# Fitting a minibinder to a phosphatase domain surface

The surface covered by this binder is made mostly of loops, bordered by helices and a stretch of strand. It belongs to a tyrosine specific protein phosphatases domain-containing protein from Candidatus Competibacteraceae. All structures and binding effects here are computed, not measured.

Target sequence: MKVTVLSRPEAERYTQKSPWVHLSIADPFSGVRRPRRACPRKVDALYLQFLDATPEEIENDPERGEVAPFLFNTDQAERIVAFLDQHRNAAVDVVVNCEMGISRSSAVANFVLEYLSLGQAPFAPPHYYPNPYVLEVLREAGFRRRSAKPVA

Starting binder: MKILRELFKELSLAIPNLNKAEIKILWKALEEIIEKIRSRGPLTEEEYKIIKEIEKLQRRLILYIIRAEKEE

Structure prediction before any mutation:
């Protein structure tokens, strides 16, 4: 299983010969359409909308009450974990995109590497700058999922 | 990069006066700038800081779209 991080334009034109699943992230209100759930070689897709921000970044913003509902949240993290569990034993690759392919998607991709114990090198500077809050929330959801289920 | 920082300050101050169509145009332009920076290869720390400032502007633009839709 290989994990790939793309920008939205790259993801829109992306193809590969081997089967893959798609984790697609967009900004709220961006007008970006949901990706097709399946097509030749693409087995499944999960579509999420959340901002590339952290609670720390908005802490002193007087408008934080309007922004906070659009941050990455526990429900979205649980959906990602469930999606990964659904496909973990399949012979599929994982493609993750956000708008720019730098911060949100690389954080999710790094979680995929950790959660599925993949030997691929993490997405890191200078090509990627993973959102630390997204990764933190995912790690918490992954821990809760494994703690609730007997695993080998 | 002093010129870019001053431009970002001026854009941030202008955002409350933009209409919805102008906000969408500016958001798209900012996305294209980030893609051009990203497409040149590995990001220096300075390039990453520029991208983060652009993303802060994009976040404000989204907030103002949200506000405009609530006032309908």
């Amino acid at each position: 299983m290989k994990v790939t991080v793309l920008s939205r334009p790259e993801a829109e034109r992306y193809t590969q010969k081997s089967p893959w699943v798609h984790l697609s992230i967009a900004d709220p209100f961006s007008g970006v359409r949901r990706p097709r759930r399946a097509c030749p070689r693409k087995v499944d897709a999960l579509y999420l909308q959340f901002l590339d921000a952290t609670p720390e970044e908005i802490e002193n913003d007087p408008e934080r009450g309007e922004v906070a509902p659009f941050l990455f949240n526990t429900d979205q993290a649980e959906r990602i974990v469930a999606f990964l569990d659904q496909h973990r034993n399949a012979a599929v690759d994982v493609v993750v995109n956000c708008e720019m392919g730098i911060s949100r998607s690389s954080a999710v991709a790094n979680f995929v590497l950790e959660y599925l114990s993949l030997g691929q090198a993490p997405f890191a500077p200078p090509h990627y700058y993973p959102n630390p809050y997204v990764l933190e929330v995912l790690r918490e959801a992954g821990f809760r999922r494994r703690s609730a289920k007997p695993v080998a | 990069m002093k010129i870019l920082r001053e431009l970002f300050k001026e854009l941030s101050l202008a955002i409350p006066n933009l209409n919805k169509a102008e906000i969408k145009i500016l958001w798209k332009a900012l996305e294209e700038i980030i893609e051009k920076i990203r497409s040149r290869g590995p990001l220096t720390e300075e390039e990453y800081k520029i991208i983060k400032e652009i993303e802060k502007l994009q976040r404000r633009l989204i907030l103002y779209i949200i506000r405009a839709e609530k006032e309908e």

The 72-residue binder meets the target through its second and third helices and the loop between them. Every substitution is in the binder, and each variant is compared with the parent, the best design so far.

## 1. Positions 43, 48 and 67

Problem: What do Leu43Ile in the loop and Tyr48Glu and Arg67Lys in helix 3 do together?

Solution: Predicted binding is weaker, with no reliable pose. In the parent, Leu43 and Tyr48 lean on target Tyr129, and Arg67 pairs with target Glu63 and Glu66. Losing aromatic packing may matter, but no substitution can be singled out.

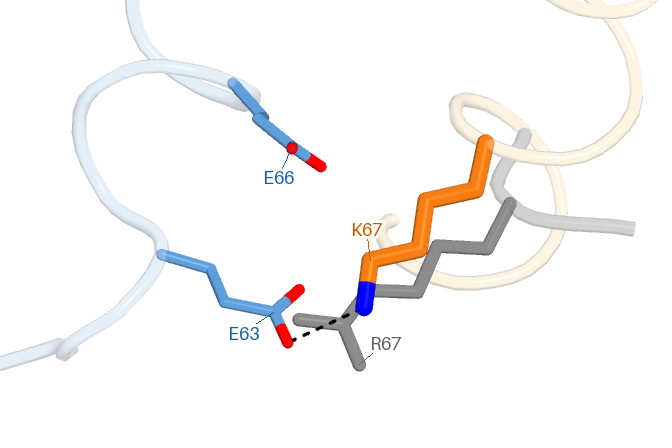
Arg67Lys near target Glu63 and Glu66, with the old side chain gray, the new one orange and target residues blue. The close-ups each come from a single predicted structure, whose polar contacts are dashed; a bond that most other predictions lack is treated as absent in the text.

## 2. Position 24

Problem: How does Lys24Leu in helix 2 fare?

Solution: It brings a large predicted gain and becomes the parent. Lysine had no lasting contact, whereas leucine rests against target Phe29. Binder Trp27 also gains contact with that ring and a hydrogen bond to target Asp27, although binder Ile66 leaves Phe29. A hydrophobic cluster around the ring is the likely benefit.

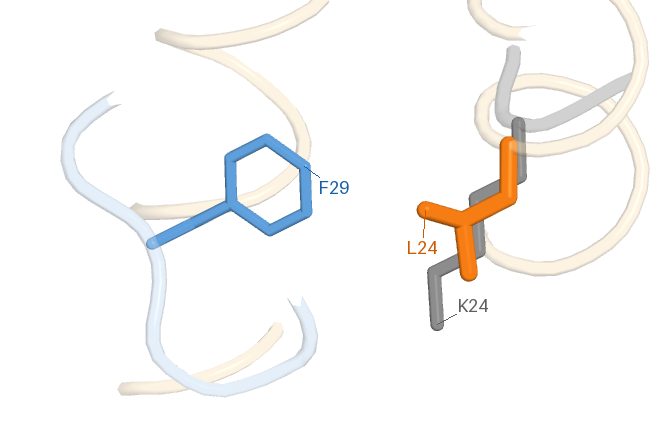
Lys24Leu beside target Phe29.

## 3. Position 42

Problem: What follows from Pro42Thr in the loop?

Solution: It is predicted to be neutral, so the parent stays. Threonine lies against target Pro126 and His127 as proline did, suggesting that the ring is dispensable. Elsewhere, binder Arg38 loses its salt bridge to target Glu10, while binder Glu35 escapes that acid's like charge.

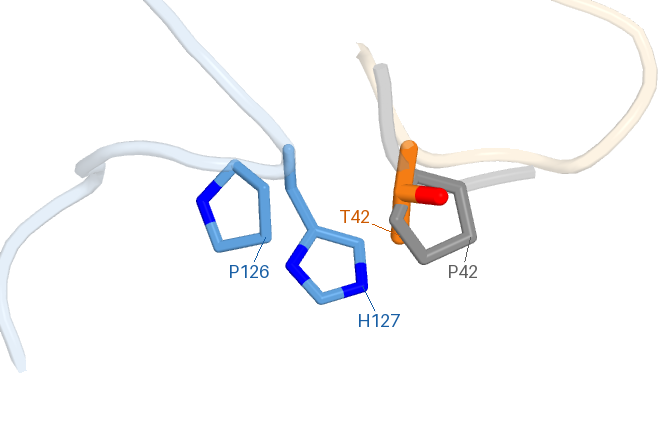
Pro42Thr with target Pro126 and His127.

## 4. Positions 24, 31 and 63

Problem: What happens with Leu24Phe and Glu31Arg in helix 2, plus Leu63Arg in helix 3?

Solution: Predicted binding is much weaker. Arg31 trades glutamate's salt bridge with target Arg8 for one with target Asp27, and Arg63 pairs with target Glu63 and Glu66. However, Phe24 loses leucine's contact with target Phe29, and binder Trp27 no longer hydrogen-bonds to Asp27. These losses may outweigh the new charge pairs.

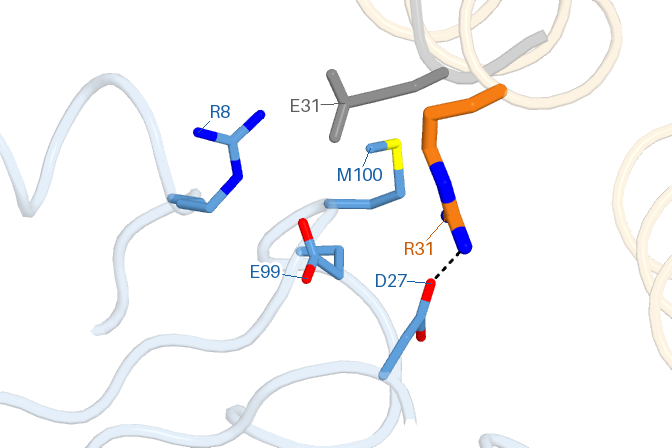
Glu31Arg among target Arg8, Asp27, Glu99 and Met100.

## 5. Positions 38, 48 and 69

Problem: What comes of Arg38Lys in helix 2 with Tyr48Glu and Glu69Arg in helix 3?

Solution: The predicted loss is large, and the binder's placement is uncertain. The parent's Arg38 engages target Glu10 and the Met100 backbone, its Tyr48 touches target Tyr129, and its Glu69 hydrogen-bonds to target Ser30 and Gly31. Arginine cannot replace glutamate as a hydrogen-bond acceptor, but any of these substitutions could be responsible.

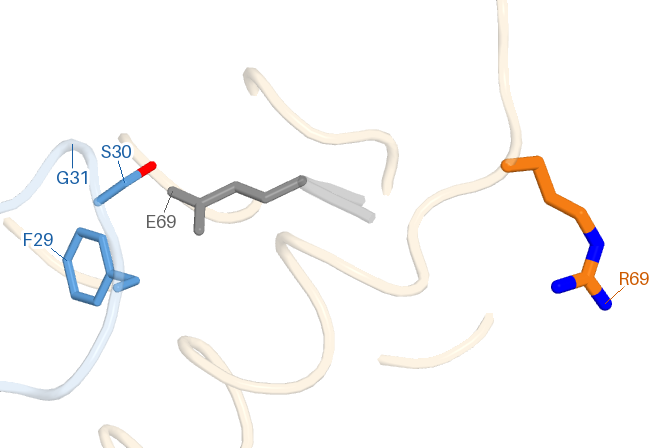
Glu69Arg by target Phe29, Ser30 and Gly31, with the variant laid onto the parent's pose.

## 6. Positions 48, 52 and 62

Problem: How does helix 3 respond to Tyr48His, Lys52Trp and Ile62Leu?

Solution: Together they are predicted to be strongly deleterious, and no dependable pose emerges. They alter the partners of target Tyr129 and Glu57, along with Ile62, which nestles among target Asp27, Pro28, Phe29 and Leu51. Even leucine might fit that niche poorly, though its effect is not isolated.

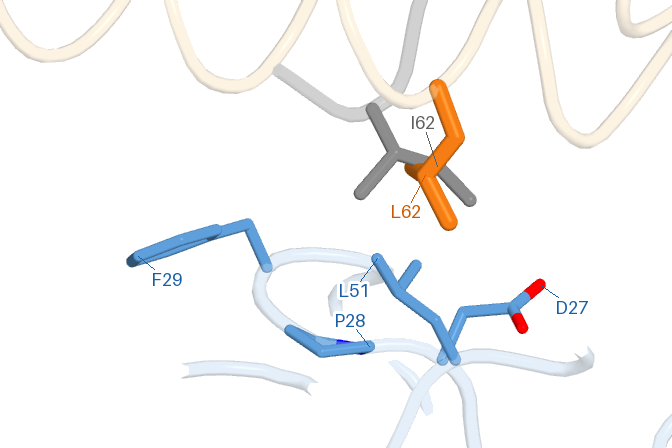
Ile62Leu amid target Asp27, Pro28, Phe29 and Leu51.

## 7. Position 52

Problem: What does Lys52Leu in helix 3 do?

Solution: Predicted binding is essentially unchanged, and the parent stays. The salt bridge to target Glu57 disappears, and leucine finds no steady partner. That bridge may be worth little, or a new hydrogen bond from binder Arg59 to the target's Asp52 backbone may compensate.

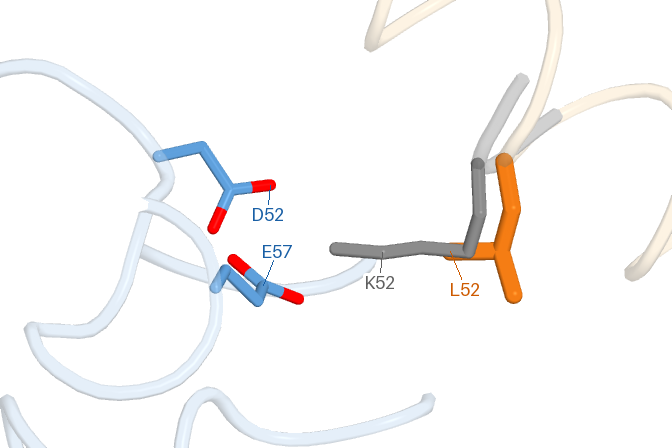
Lys52Leu near target Asp52 and Glu57.

## 8. Position 38

Problem: What is the effect of Arg38Glu in helix 2?

Solution: It is predicted to weaken binding greatly, leaving no trustworthy pose. Arginine pairs with target Glu10, hydrogen-bonds to the Met100 backbone and lies against Ile102. Glutamate cannot donate that bond and would probably repel Glu10.

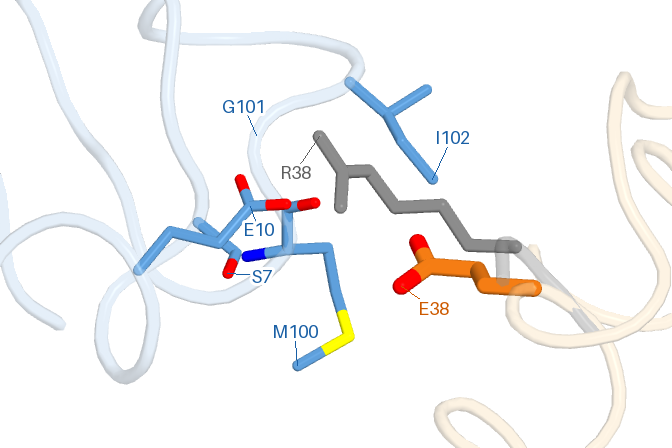
Arg38Glu with target Ser7, Glu10, Met100, Gly101 and Ile102.

## 9. Position 31

Problem: How does Glu31Asn in helix 2 compare?

Solution: Predicted binding is stronger, and this variant becomes the parent. Glutamate paired with target Arg8 but sat near the like charge of target Glu99. Asparagine gives up the salt bridge, hydrogen-bonds to Glu99 and still touches target Met100. Relieving repulsion appears to be worth the trade.

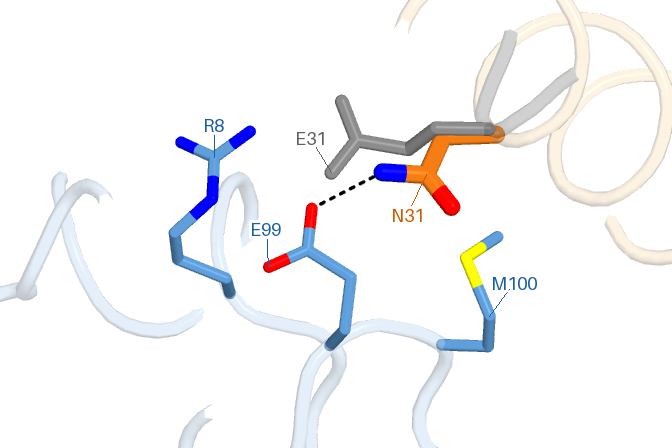
Glu31Asn beside target Arg8, Glu99 and Met100.

## 10. Positions 34, 52 and 55

Problem: What results from Ile34Thr in helix 2 with Lys52Gln and Glu55Lys in helix 3?

Solution: The set is predicted to be beneficial and is carried forward. Thr34 keeps the contact with target Met100, while Gln52 only grazes target Glu57. Lys55 replaces an acid near target Asp52 and forms salt bridges to Asp52 and Glu57. Better charge matching is a plausible cause, though the credit cannot be divided.

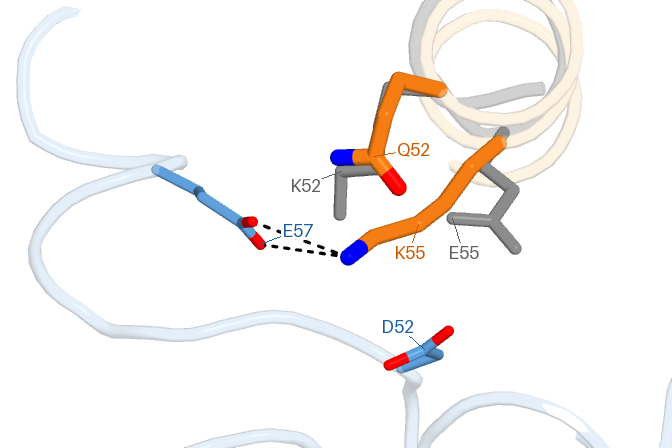
Glu55Lys and Lys52Gln with target Asp52 and Glu57.

## 11. Position 66

Problem: Where does Ile66Lys in helix 3 lead?

Solution: It gives a predicted loss. Lysine keeps isoleucine's contact with target Phe70, reaches Phe29 and pairs with target Glu66. Yet binder Leu24, Trp27 and Glu69 all lose their packing against Phe29, so the new salt bridge seems to come at the cluster's expense.

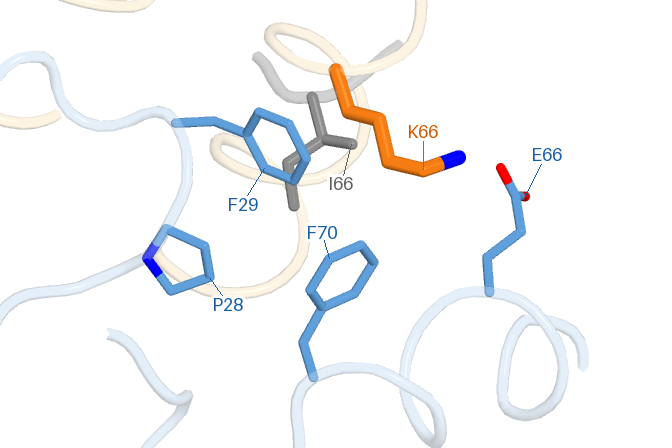
Ile66Lys among target Pro28, Phe29, Glu66 and Phe70.

## 12. Positions 27, 31 and 34

Problem: What do Trp27Asn, Asn31Met and Thr34Val do to helix 2?

Solution: Predicted binding is far weaker. Met31 and Val34 both touch target Met100, but Asn27 keeps none of tryptophan's contacts with target Asp27, Phe29, Val32 and Glu99. Binder Leu24 also leaves Phe29. Removing the broad indole ring is the likeliest cause, though it is not tested alone.

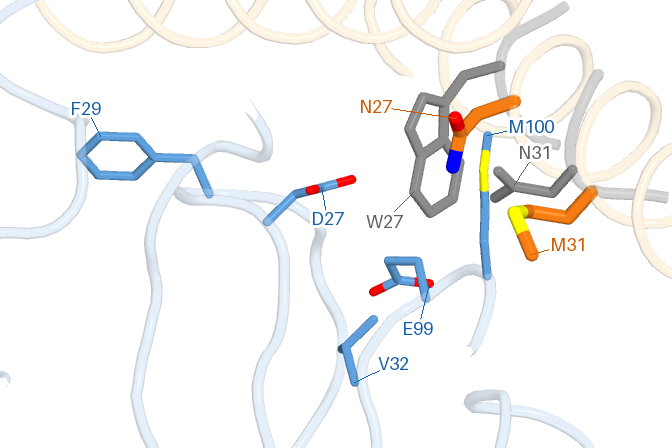
Trp27Asn and Asn31Met with target Asp27, Phe29, Val32, Glu99 and Met100.

## 13. Positions 38, 66 and 68

Problem: How do Arg38Tyr in helix 2 and Ile66Lys and Ala68Leu in helix 3 combine?

Solution: A large predicted loss results. Tyr38 touches target Ile102 and Tyr129 but lacks arginine's bonds to Glu10 and the backbone of Met100 and Gly101, which probably contributes. Lys66, already unfavorable alone, meets target Phe29 and Phe70. Position 68 has no steady partner either way.

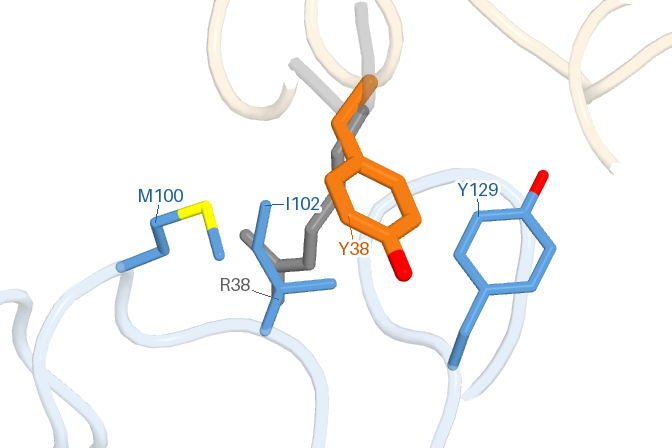
Arg38Tyr near target Met100, Ile102 and Tyr129, with the old binder laid onto the new pose.

## 14. Position 70

Problem: What does Lys70Asp in helix 3 do?

Solution: The reversal is predicted to be neutral and is not kept. Neither side chain makes lasting contact with the target, which probably explains the tolerance.

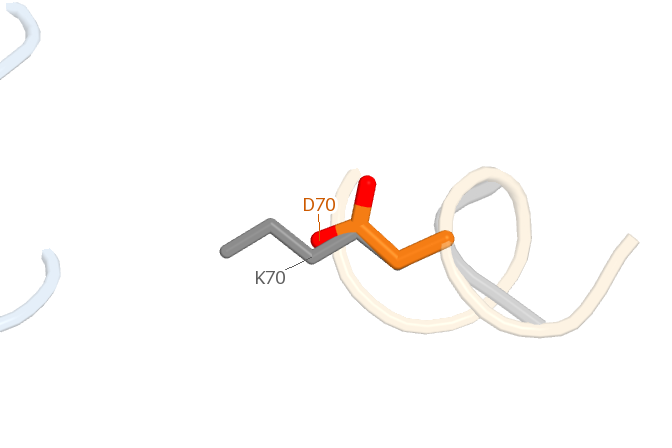
Lys70Asp, with no target residue close enough to draw.

## 15. Position 55

Problem: What happens with Lys55Tyr in helix 3?

Solution: Predicted binding holds about level, so lysine stays. Tyrosine gives up the salt bridges to target Asp52 and Glu57 but hydrogen-bonds to target Asp27 and the Asp52 backbone. A neutral donor apparently serves this acidic patch as well as a positive charge.

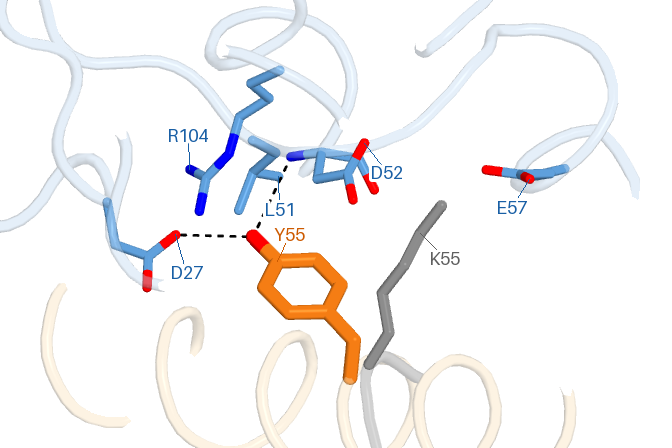
Lys55Tyr among target Asp27, Leu51, Asp52, Glu57 and Arg104.

## 16. Position 65

Problem: How does Ile65Val in helix 3 fare?

Solution: It is predicted to weaken binding. Valine still touches target Phe29, but binder Leu24 and Trp27 shift from that ring to target Ser30, and binder Glu69 loses its bond to the Ser30 backbone. Isoleucine's extra carbon may help hold the cluster in place.

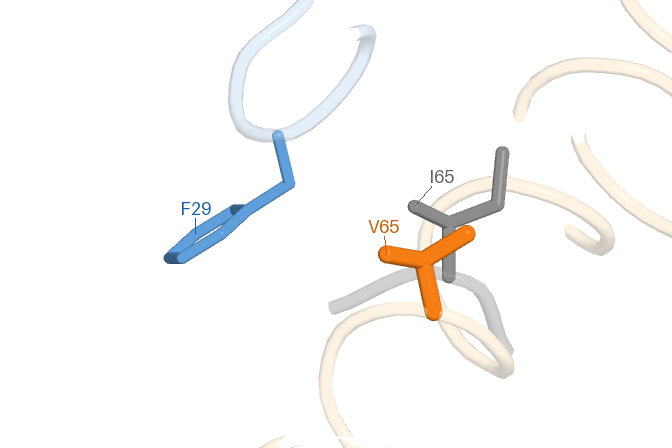
Ile65Val beside target Phe29.

## What the predictions favor

The best design is variant 10, carrying Lys24Leu, Glu31Asn, Ile34Thr, Lys52Gln and Glu55Lys. Its interface is confidently modelled, and its predicted binding is much stronger than the starting binder's.

Final binder: MKILRELFKELSLAIPNLNKAEILILWKALNEITEKIRSRGPLTEEEYKIIQEIKKLQRRLILYIIRAEKEE

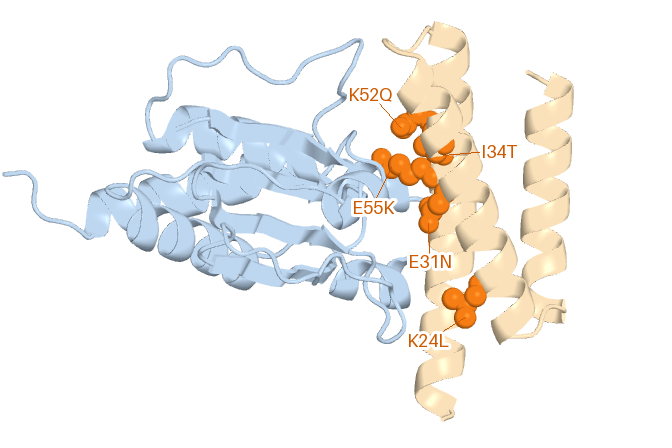
The final complex, with the target pale blue, the binder pale orange and side chains that differ from the start as orange spheres.

The predictions favor enclosing target Phe29 with binder Leu24, Trp27, Ile62 and Ile65, with a hydrophobic Ile66 alongside on target Phe70. They also favor arginine at binder position 38, reaching target Glu10 and the backbone of Met100 and Gly101. Binder Leu43 and Tyr48 on target Tyr129, and Glu69 on target Ser30 and Gly31, look worth keeping, although they change only in combinations.

Near the target's acids, the models prefer hydrogen-bond donors: asparagine at binder position 31, and lysine or tyrosine at 55. Binder positions 42, 52 and 70 appear more forgiving. The things to avoid are acids at binder positions 31, 38 and probably 55, a smaller side chain at 65, and salt bridges gained by disturbing the packing around target Phe29.